Side-chain swaps in an antibody Fv against methylated-DNA--[protein]-cysteine S-methyltransferase

The target is methylated-DNA--[protein]-cysteine S-methyltransferase: MQSKSFYAKVYKIVSKIPKGKVATYQTIARLAGSPGAARAVGTAMKNNPDMKTIPCHRVVGSDGKMRGYSAGIGIITKIQMLKAEGVDIVGDRAQLQTSAWKT

The starting Fv, with heavy and light chains each numbered sequentially: VH: EVQLVESGGGLVKPGGSLRLSCAASGFTFSKYVMHWVRQTPEKRLEWVATISDSGSAKYFPDSVKGRFTISRDNAKNSLYLQMNSLRAEDTAVYYCARTSVTILGGFASFLDVWGQGTTVTVSS VL: DIVMTQTPLSLSVTPGQPASISCKSSQRLLKYYGYAWLNWYLQKPGQSPQLLIYYVSIRASGVPDRFSGSGSGTDFTLKISRVEAEDVGVYYCMQLDQVPLTFGGGTKVEIK

Backbone model:
């Protein structure tokens, strides 16, 4: 079980992902100080308290695939938002070689 | 001219199956998210299904989940709805519709073009 | 699920007079990139629905400026500043905030 301070760190880090870039769940977990906590990052994204300021649609799987999205029409909305922001999408995958956030 | 034309509606008994088709023309079909929306005899509009432009992501309300399947053939500019285990409450006019690829402020406008509909009647 | 409630159920308007239709959601509709995902559709007699307004207030292509939309949170309004004969039909709001996507029950607009 992850603490409230872990979730606060995750949301702060996700808020820094630039438009046009994505980060993996593993990268967010590592930056939040718990490198094995990628599943807990996924839970934090599912429970995002403020989708206006916390761009959870910019968090993707290590294979570039969309795991879920709670707004609109699920992952379809997430893909459309990422395309509109300039993320390189081929099929349903974000192209991490070109679009991964450099931290 | 952008057009969506539904077909395949008809009379079917409860428990039966029916397959609807939607033929698209006048736009690049493979770039559009597609939907089915139905209108009940009481004139209520109900969302029925959505399929991504690639065909890989599909969404349904609980009322039809497990009974209806959505698919597309981008080479044939065609959208399909397979309806199984039909019930009286599935009686409606079924429309196909698209979501625009143009995104104002990063969002697509939804259901910008609708077909003329095909009628499904489920009755003993 | 988000329930969308429209009022009034029907509206009879003298030509050239204004009309106002309310749409209330059972949950707050969140803004995404500054836009709430709330659309309006018009179904004219004998026709399929057509997109009228998207993102609360943006008119679809070809829609006259006598149509305007407003609102936020749970309360949304469609206004027609001067109703014309071609505006007759049933108006539906729709939320796209989350699945299942849901429509209001409709508001029938008629000419007196």
């Amino acid at each position: 079980m992850q603490s409230k301070s872990f979730y606060a760190k995750v949301y702060k880090i996700v808020s820094k992902i630039p438009k046009g870039k994505v980060a993996t769940y593993q990268t967010i977990a590592r930056l939040a100080g718990s490198p094995g906590a990628a599943r807990a990052v996924g839970t934090a994204m599912k429970n995002n308290p403020d989708m206006k300021t916390i761009p959870c649609h910019r968090v993707v799987g290590s294979d570039g695939k969309m795991r879920g999205y709670s707004a609109g029409i699920g992952i379809i909305t997430k893909i459309q938002m990422l395309k509109a922001e300039g993320v390189d999408i081929v099929g349903d995958r974000a192209q991490l070689q070109t679009s991964a956030w450099k931290t | 001219e952008v057009q969506l034309v539904e077909s395949g509606g008809g009379l079917v008994k409860p428990g039966g199956s029916l397959r609807l088709s939607c033929a698209a023309s006048g736009f690049t079909f493979s770039k559009y998210v597609m939907h089915w929306v139905r209108q009940t005899p009481e004139k209520r509009l109900e969302w029925v299904a959505t399929i991504s432009d690639s065909g890989s992501a599909k969404y349904f309300p609980d009322s039809v989940k497990g009974r209806f399947t959505i698919s597309r053939d981008n080479a044939k500019n065609s959208l399909y709805l397979q309806m199984n285990s039909l019930r009286a409450e599935d009686t409606a006019v079924y429309y196909c519709a698209r979501t625009s690829v143009t995104i104002l402020g990063g969002f697509a406008s939804f259901l910008d073009v609708w077909g003329q509909g095909t009628t499904v009647t489920v009755s003993s | 699920d988000i329930v969308m409630t429209q009022t009034p159920l029907s509206l009879s308007v003298t030509p050239g007079q204004p009309a106002s239709i309310s749409c209330k959601s059972s949950q707050r509709l969140l803004k995404y990139y500054g836009y709430a995902w709330l659309n309006w559709y018009l179904q004219k007699p004998g026709q399929s629905p057509q997109l009228l307004i998207y993102y609360v207030s943006i008119r679809a292509s070809g829609v006259p400026d006598r149509f305007s939309g407003s609102g936020s949170g749970t309360d949304f309004t469609l206004k027609i500043s001067r109703v014309e004969a071609e505006d007759v039909g049933v108006y539906y709001c729709m939320q796209l905030d989350q699945v299942p996507l849901t429509f209001g029950g409709g508001t029938k607009v008629e000419i007196k």

All structures and binding changes here are a computational model's predictions, not experimental observations.

Round 1. The swaps are H to L at heavy position 35 and Q to T at light position 98. Heavy H35 only grazes target I73, as light Q98 does target S70 and G72. In this binder, the pair is predicted to reduce binding sharply, so the starting design remains the reference. The model cannot place the variant reliably, leaving the cause unclear.

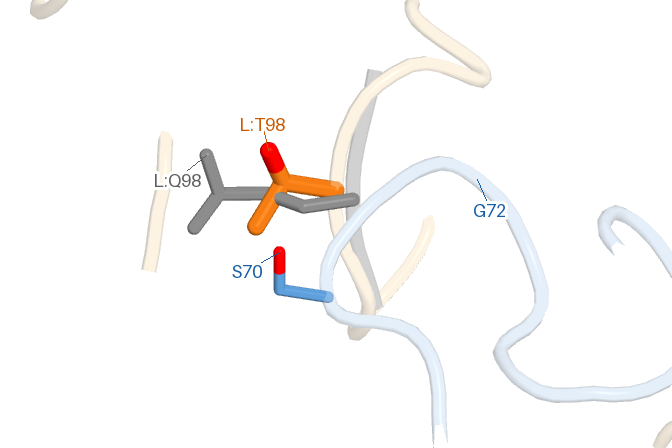
Light Q to T at position 98, overlaid on the reference pose, with the old side chain gray, the new one orange, and target S70 and G72 blue. Dashes in these pictures mark polar contacts in a single prediction; only those that persist from model to model count as bonds in the text.

Round 2. The heavy chain takes T to K at position 102 and S to F at position 109, both CDR-H3 sites without steady target contact. The binder with these swaps is predicted to far outbind the reference, and replaces it. Heavy F109 lies against target T77, Q80 and M81, while heavy K102 makes no lasting contact. The pose shifts: heavy F107 meets target E85, light Y33 loses its hydrogen bond to that residue, and light W37 reaches target A71 and M81. Burying the new ring may help, but neither swap is tested alone.

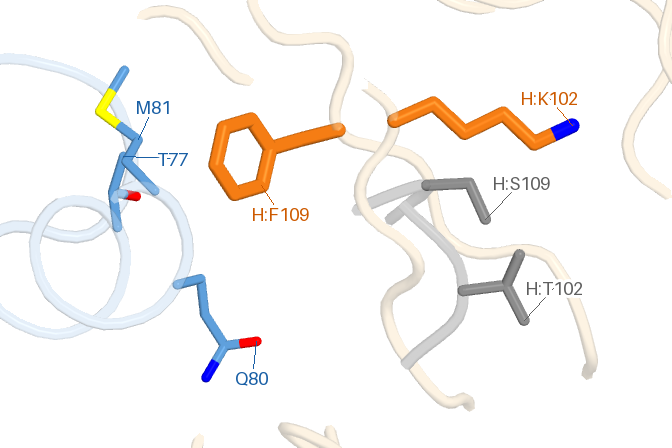
Heavy S to F at position 109 and T to K at position 102, with target T77, Q80 and M81.

Round 3. S to V at heavy position 52 comes with Y to R at light position 33. The serine touches target I76, and the tyrosine target D50 and M51. Summary for this pair: a large predicted setback. No dependable pose emerges, so contacts cannot explain it.

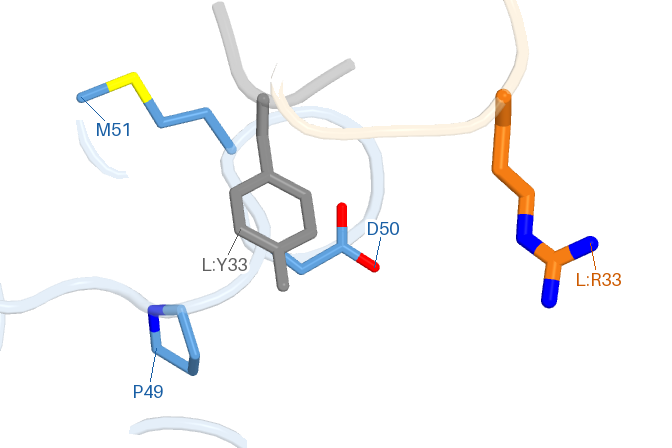
Light Y to R at position 33, overlaid on the reference pose, with target P49, D50 and M51.

Round 4. The swaps are F to H at heavy position 107 and K to G at light position 31. The phenylalanine contacts target H57, M81 and E85, and the lysine target S70 and A71. In this binder, they reduce predicted binding. Heavy H107 hydrogen-bonds to target E85 and the M81 backbone, but light G31 has no steady contact. Losing the lysine's packing may outweigh the new bonds.

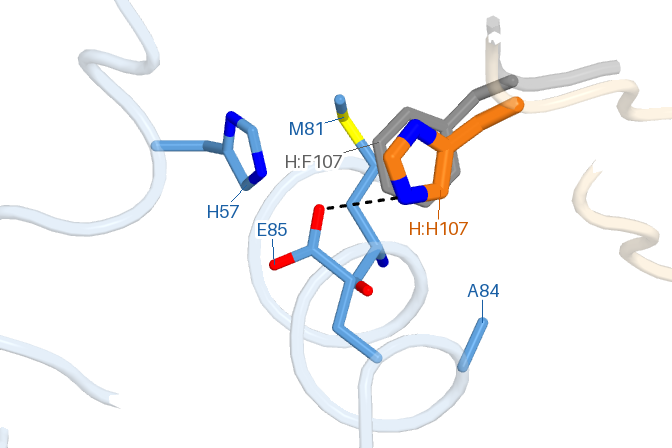
Heavy F to H at position 107, with target H57, M81, A84 and E85.

Round 5. F to V at heavy position 107 replaces that same ring beside target H57, M81 and E85. The binder with valine is expected to underperform the reference. Heavy V107 touches target M81 and A84, light Y33 gains a hydrogen bond to target H57, and light W37 loses target M81. Valine probably covers this patch less well than a ring.

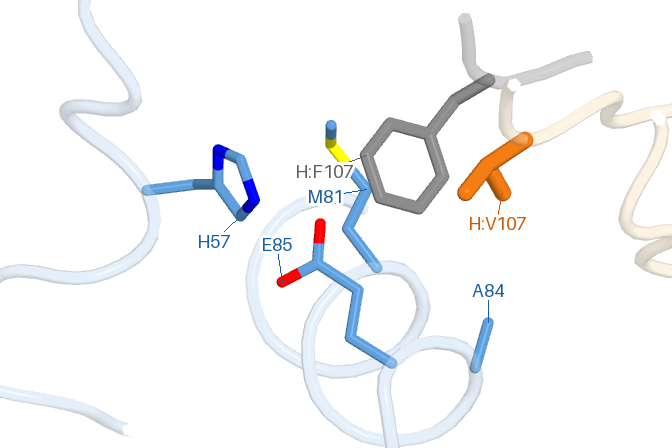
Heavy F to V at position 107, with target H57, M81, A84 and E85.

Round 6. A to Y at heavy position 57 changes a CDR-H2 residue resting on target I75 and I76. Summary for this swap: a predicted improvement, and the new reference. The tyrosine keeps both contacts and extends to target I79 and D92, probably covering hydrophobic helix surface beyond alanine's reach. Here too, light Y33 bonds to target H57 and light W37 leaves target M81.

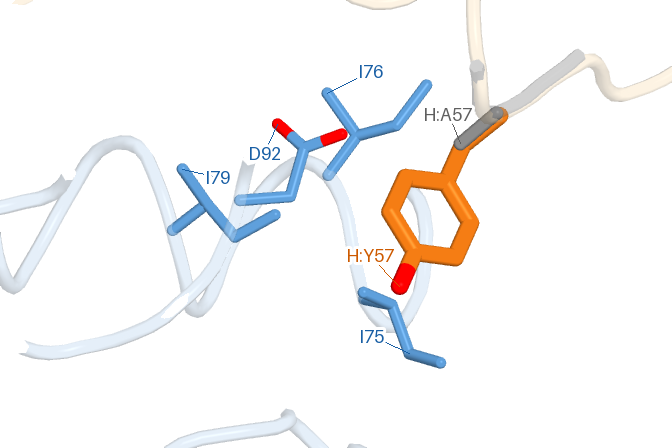
Heavy A to Y at position 57, with target I75, I76, I79 and D92.

Round 7. The heavy chain takes F to I at position 107 and F to Y at position 109. Heavy F107 now touches target M81, A84 and E85, and heavy F109 target T77, Q80 and M81. In this binder, the swaps lower computed binding. The isoleucine loses target E85, while the tyrosine moves to target I73 and T77, hydrogen-bonding to the latter. Light Y33 also loses target M81, so thinner packing around that methionine may be the cost.

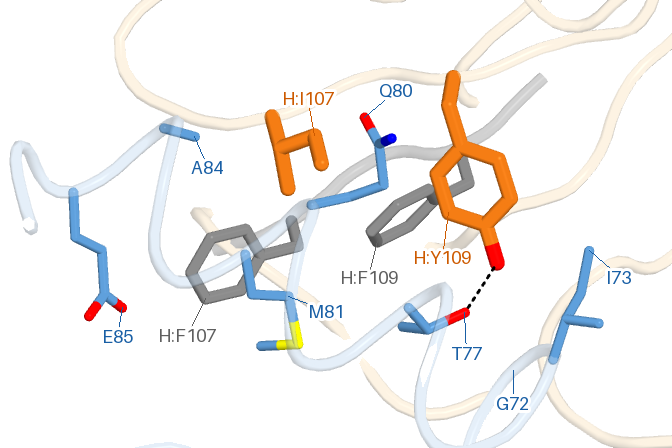
Heavy F to I at position 107 and F to Y at position 109, with target I73, T77, M81 and A84.

Round 8. S to T at heavy position 52 accompanies Y to F at light position 33. The serine sits against target I76, while the tyrosine hydrogen-bonds to target H57 and touches target M81. The binder with both is predicted to underperform the reference. Heavy T52 still meets target I76, and light F33, lacking the hydroxyl, settles against target M51, K52 and M81. This round alone cannot assign the loss.

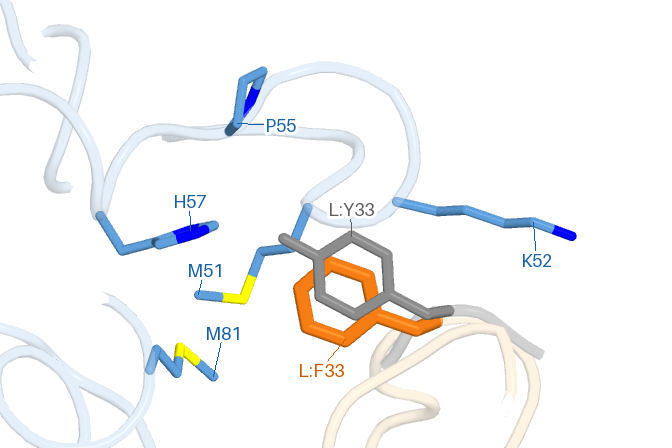
Light Y to F at position 33, with target M51, K52, H57 and M81.

Round 9. S to T at heavy position 52, beside target I76, now comes alone. Summary for this swap: a large modelled setback. That contact survives, but light Y33 loses its bond to target H57 and its contact with target M81. The added methyl may crowd a tight spot and nudge the Fv. Since round 8 loses less, light F33 appears to compensate there.

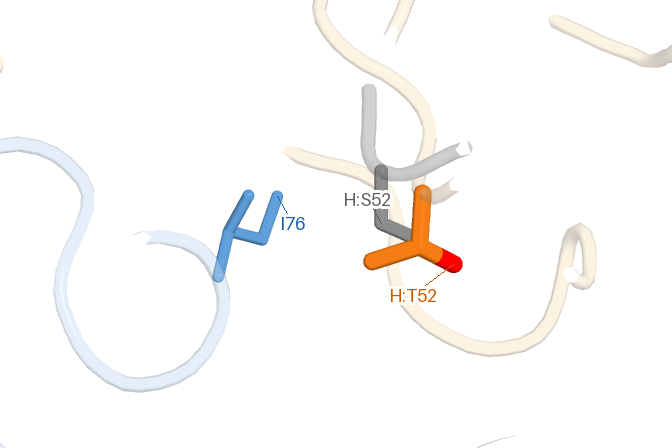
Heavy S to T at position 52, with target I76.

Round 10. The heavy swaps are S to R at position 56 and F to H at position 107. The serine hydrogen-bonds to target D92, and the phenylalanine covers target M81, A84 and E85. In this binder, they leave predicted binding about unchanged, and the reference stays. Heavy R56 only brushes target D92, while heavy H107 touches target M81 and hydrogen-bonds to target E85. Light Y33 loses its bond to target H57. Gains and losses may cancel.

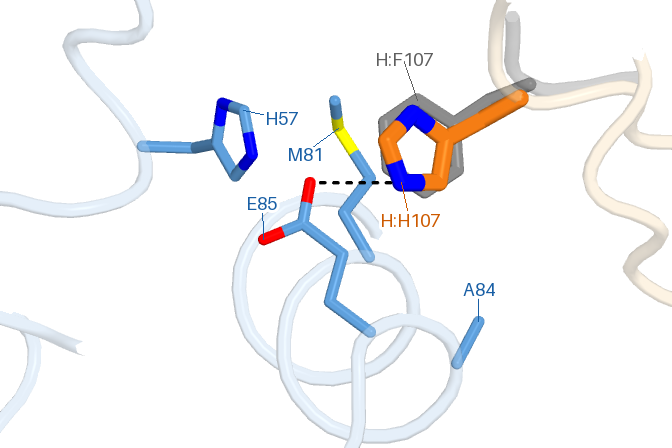
Heavy F to H at position 107, with target H57, M81, A84 and E85.

Round 11. I to E at heavy position 51 joins L to G at light position 96. The old residues only skim target I76 and G72, respectively. The binder with this pair falls far below the reference in predicted binding. The new contacts are equally faint and do not explain it. Losing hydrophobic side chains might unsettle the binder's own loops.

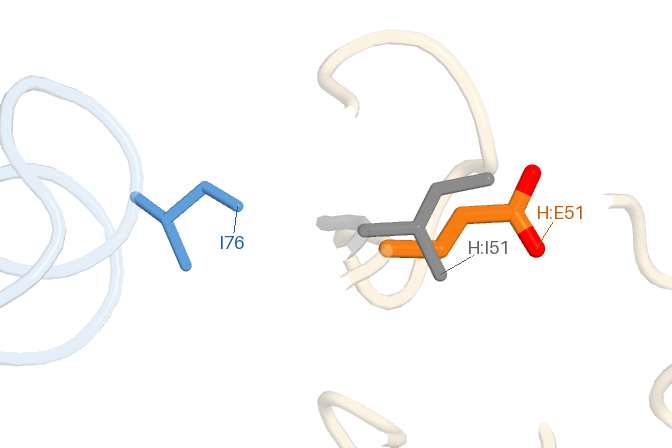
Heavy I to E at position 51, with target I76.

Round 12. The swaps are S to W at heavy position 52, next to target I76, and Y to L at light position 32, whose ring touches target M51 and A71. Summary for these swaps: a large computed setback. The pose is unreliable, though tryptophan plausibly overfills a site where even threonine fares poorly.

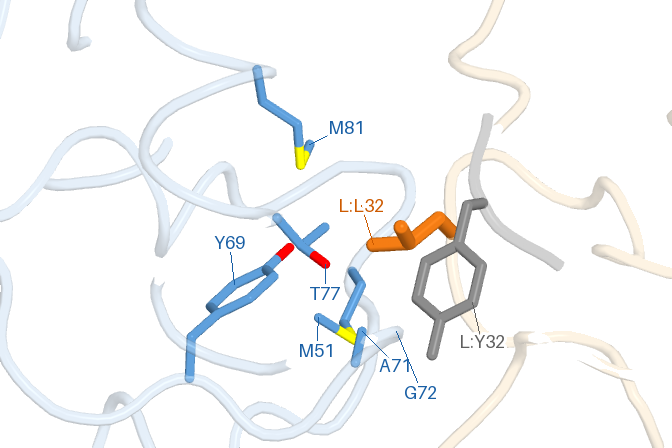
Light Y to L at position 32, with target M51, Y69, A71 and M81.

Round 13. The heavy chain takes T to R at position 50 and D to Y at position 53. The threonine contacts target I73. The aspartate forms a salt bridge with target K83 and a hydrogen bond with target Q80, near the like-charged target D92. In this binder, the swaps are expected to cut binding severely. No trustworthy pose results, but crowding and a lost salt bridge are both plausible causes.

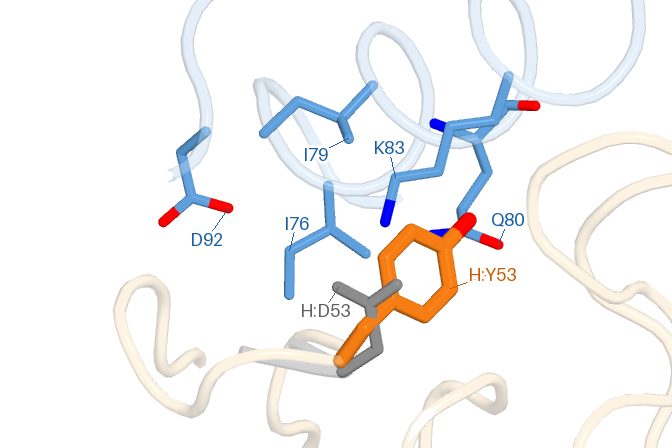
Heavy D to Y at position 53, overlaid on the reference pose, with target Q80, K83 and D92.

Round 14. F to E at heavy position 107 replaces the ring on target M81, A84 and E85. The binder with glutamate is modelled to underperform the reference. Heavy E107 scarcely reaches target M81. A carboxylate probably suits this nonpolar patch poorly, and target E85 may repel it.

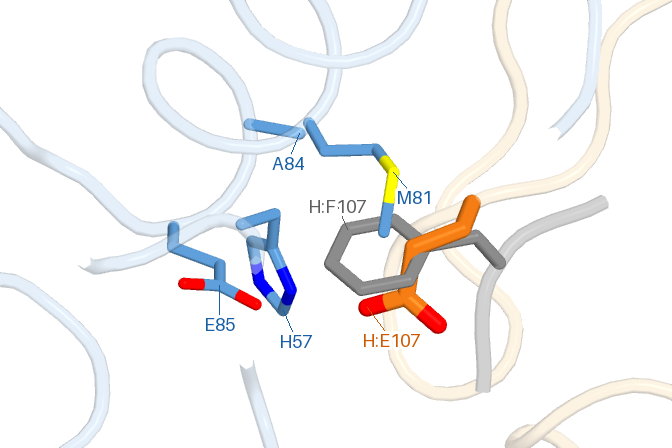
Heavy F to E at position 107, with target H57, M81, A84 and E85.

Round 15. T to E at heavy position 99 comes with Y to F at light position 33. The threonine has no stable contact, while the tyrosine touches target H57 and M81, hydrogen-bonding to the former. Summary for this pair: a predicted improvement, carried forward as the reference. Heavy E99 only grazes target I73 and Q80. Light F33 nestles against target K52, T53, P55, H57 and M81, with a backbone-to-backbone hydrogen bond to target K52. Heavy K102 reaches target A84, and heavy F107 trades target E85 for T77 and Q80. The new contacts of light F33 suggest it contributes, as do rounds 8 and 9, but heavy E99 may also help by repositioning CDR-H3.

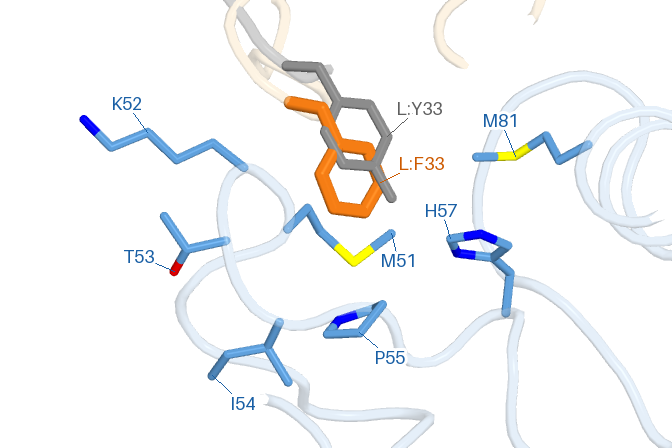
Light Y to F at position 33, with target K52, T53, P55, H57 and M81.

The best design carries heavy Y57, E99, K102 and F109 plus light F33. It has a confidently modelled interface and is predicted to bind far better than the start: VH: EVQLVESGGGLVKPGGSLRLSCAASGFTFSKYVMHWVRQTPEKRLEWVATISDSGSYKYFPDSVKGRFTISRDNAKNSLYLQMNSLRAEDTAVYYCARESVKILGGFAFFLDVWGQGTTVTVSS VL: DIVMTQTPLSLSVTPGQPASISCKSSQRLLKYFGYAWLNWYLQKPGQSPQLLIYYVSIRASGVPDRFSGSGSGTDFTLKISRVEAEDVGVYYCMQLDQVPLTFGGGTKVEIK

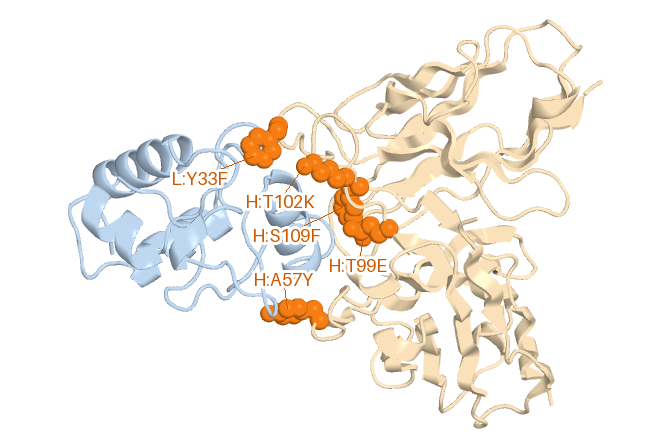
The final complex, with the target pale blue, the binder pale orange, and side chains that differ from the start as orange spheres.

Against this target, the predictions favor aromatic rings along the helix from I75 to A84 and its neighboring loops. Heavy Y57 and Y59 cover the area around target I76, heavy F107 and light F33 and W37 surround target M81, and heavy F109 ends up on target G72 and I73. Polar anchors complete the interface: heavy D53 pairs with target K83, heavy S54 and S56 bond to target D92, and the backbones of light D97 and V99 hold target G72.

The predictions also favor a small serine at heavy position 52, and phenylalanine over valine or glutamate at heavy position 107, where histidine is tolerated in one pairing. Less certainly, because the swaps come in pairs, they argue against bulk at heavy positions 50 and 53, and against treating lightly contacting residues such as heavy H35, heavy I51 and light L96 as free to change.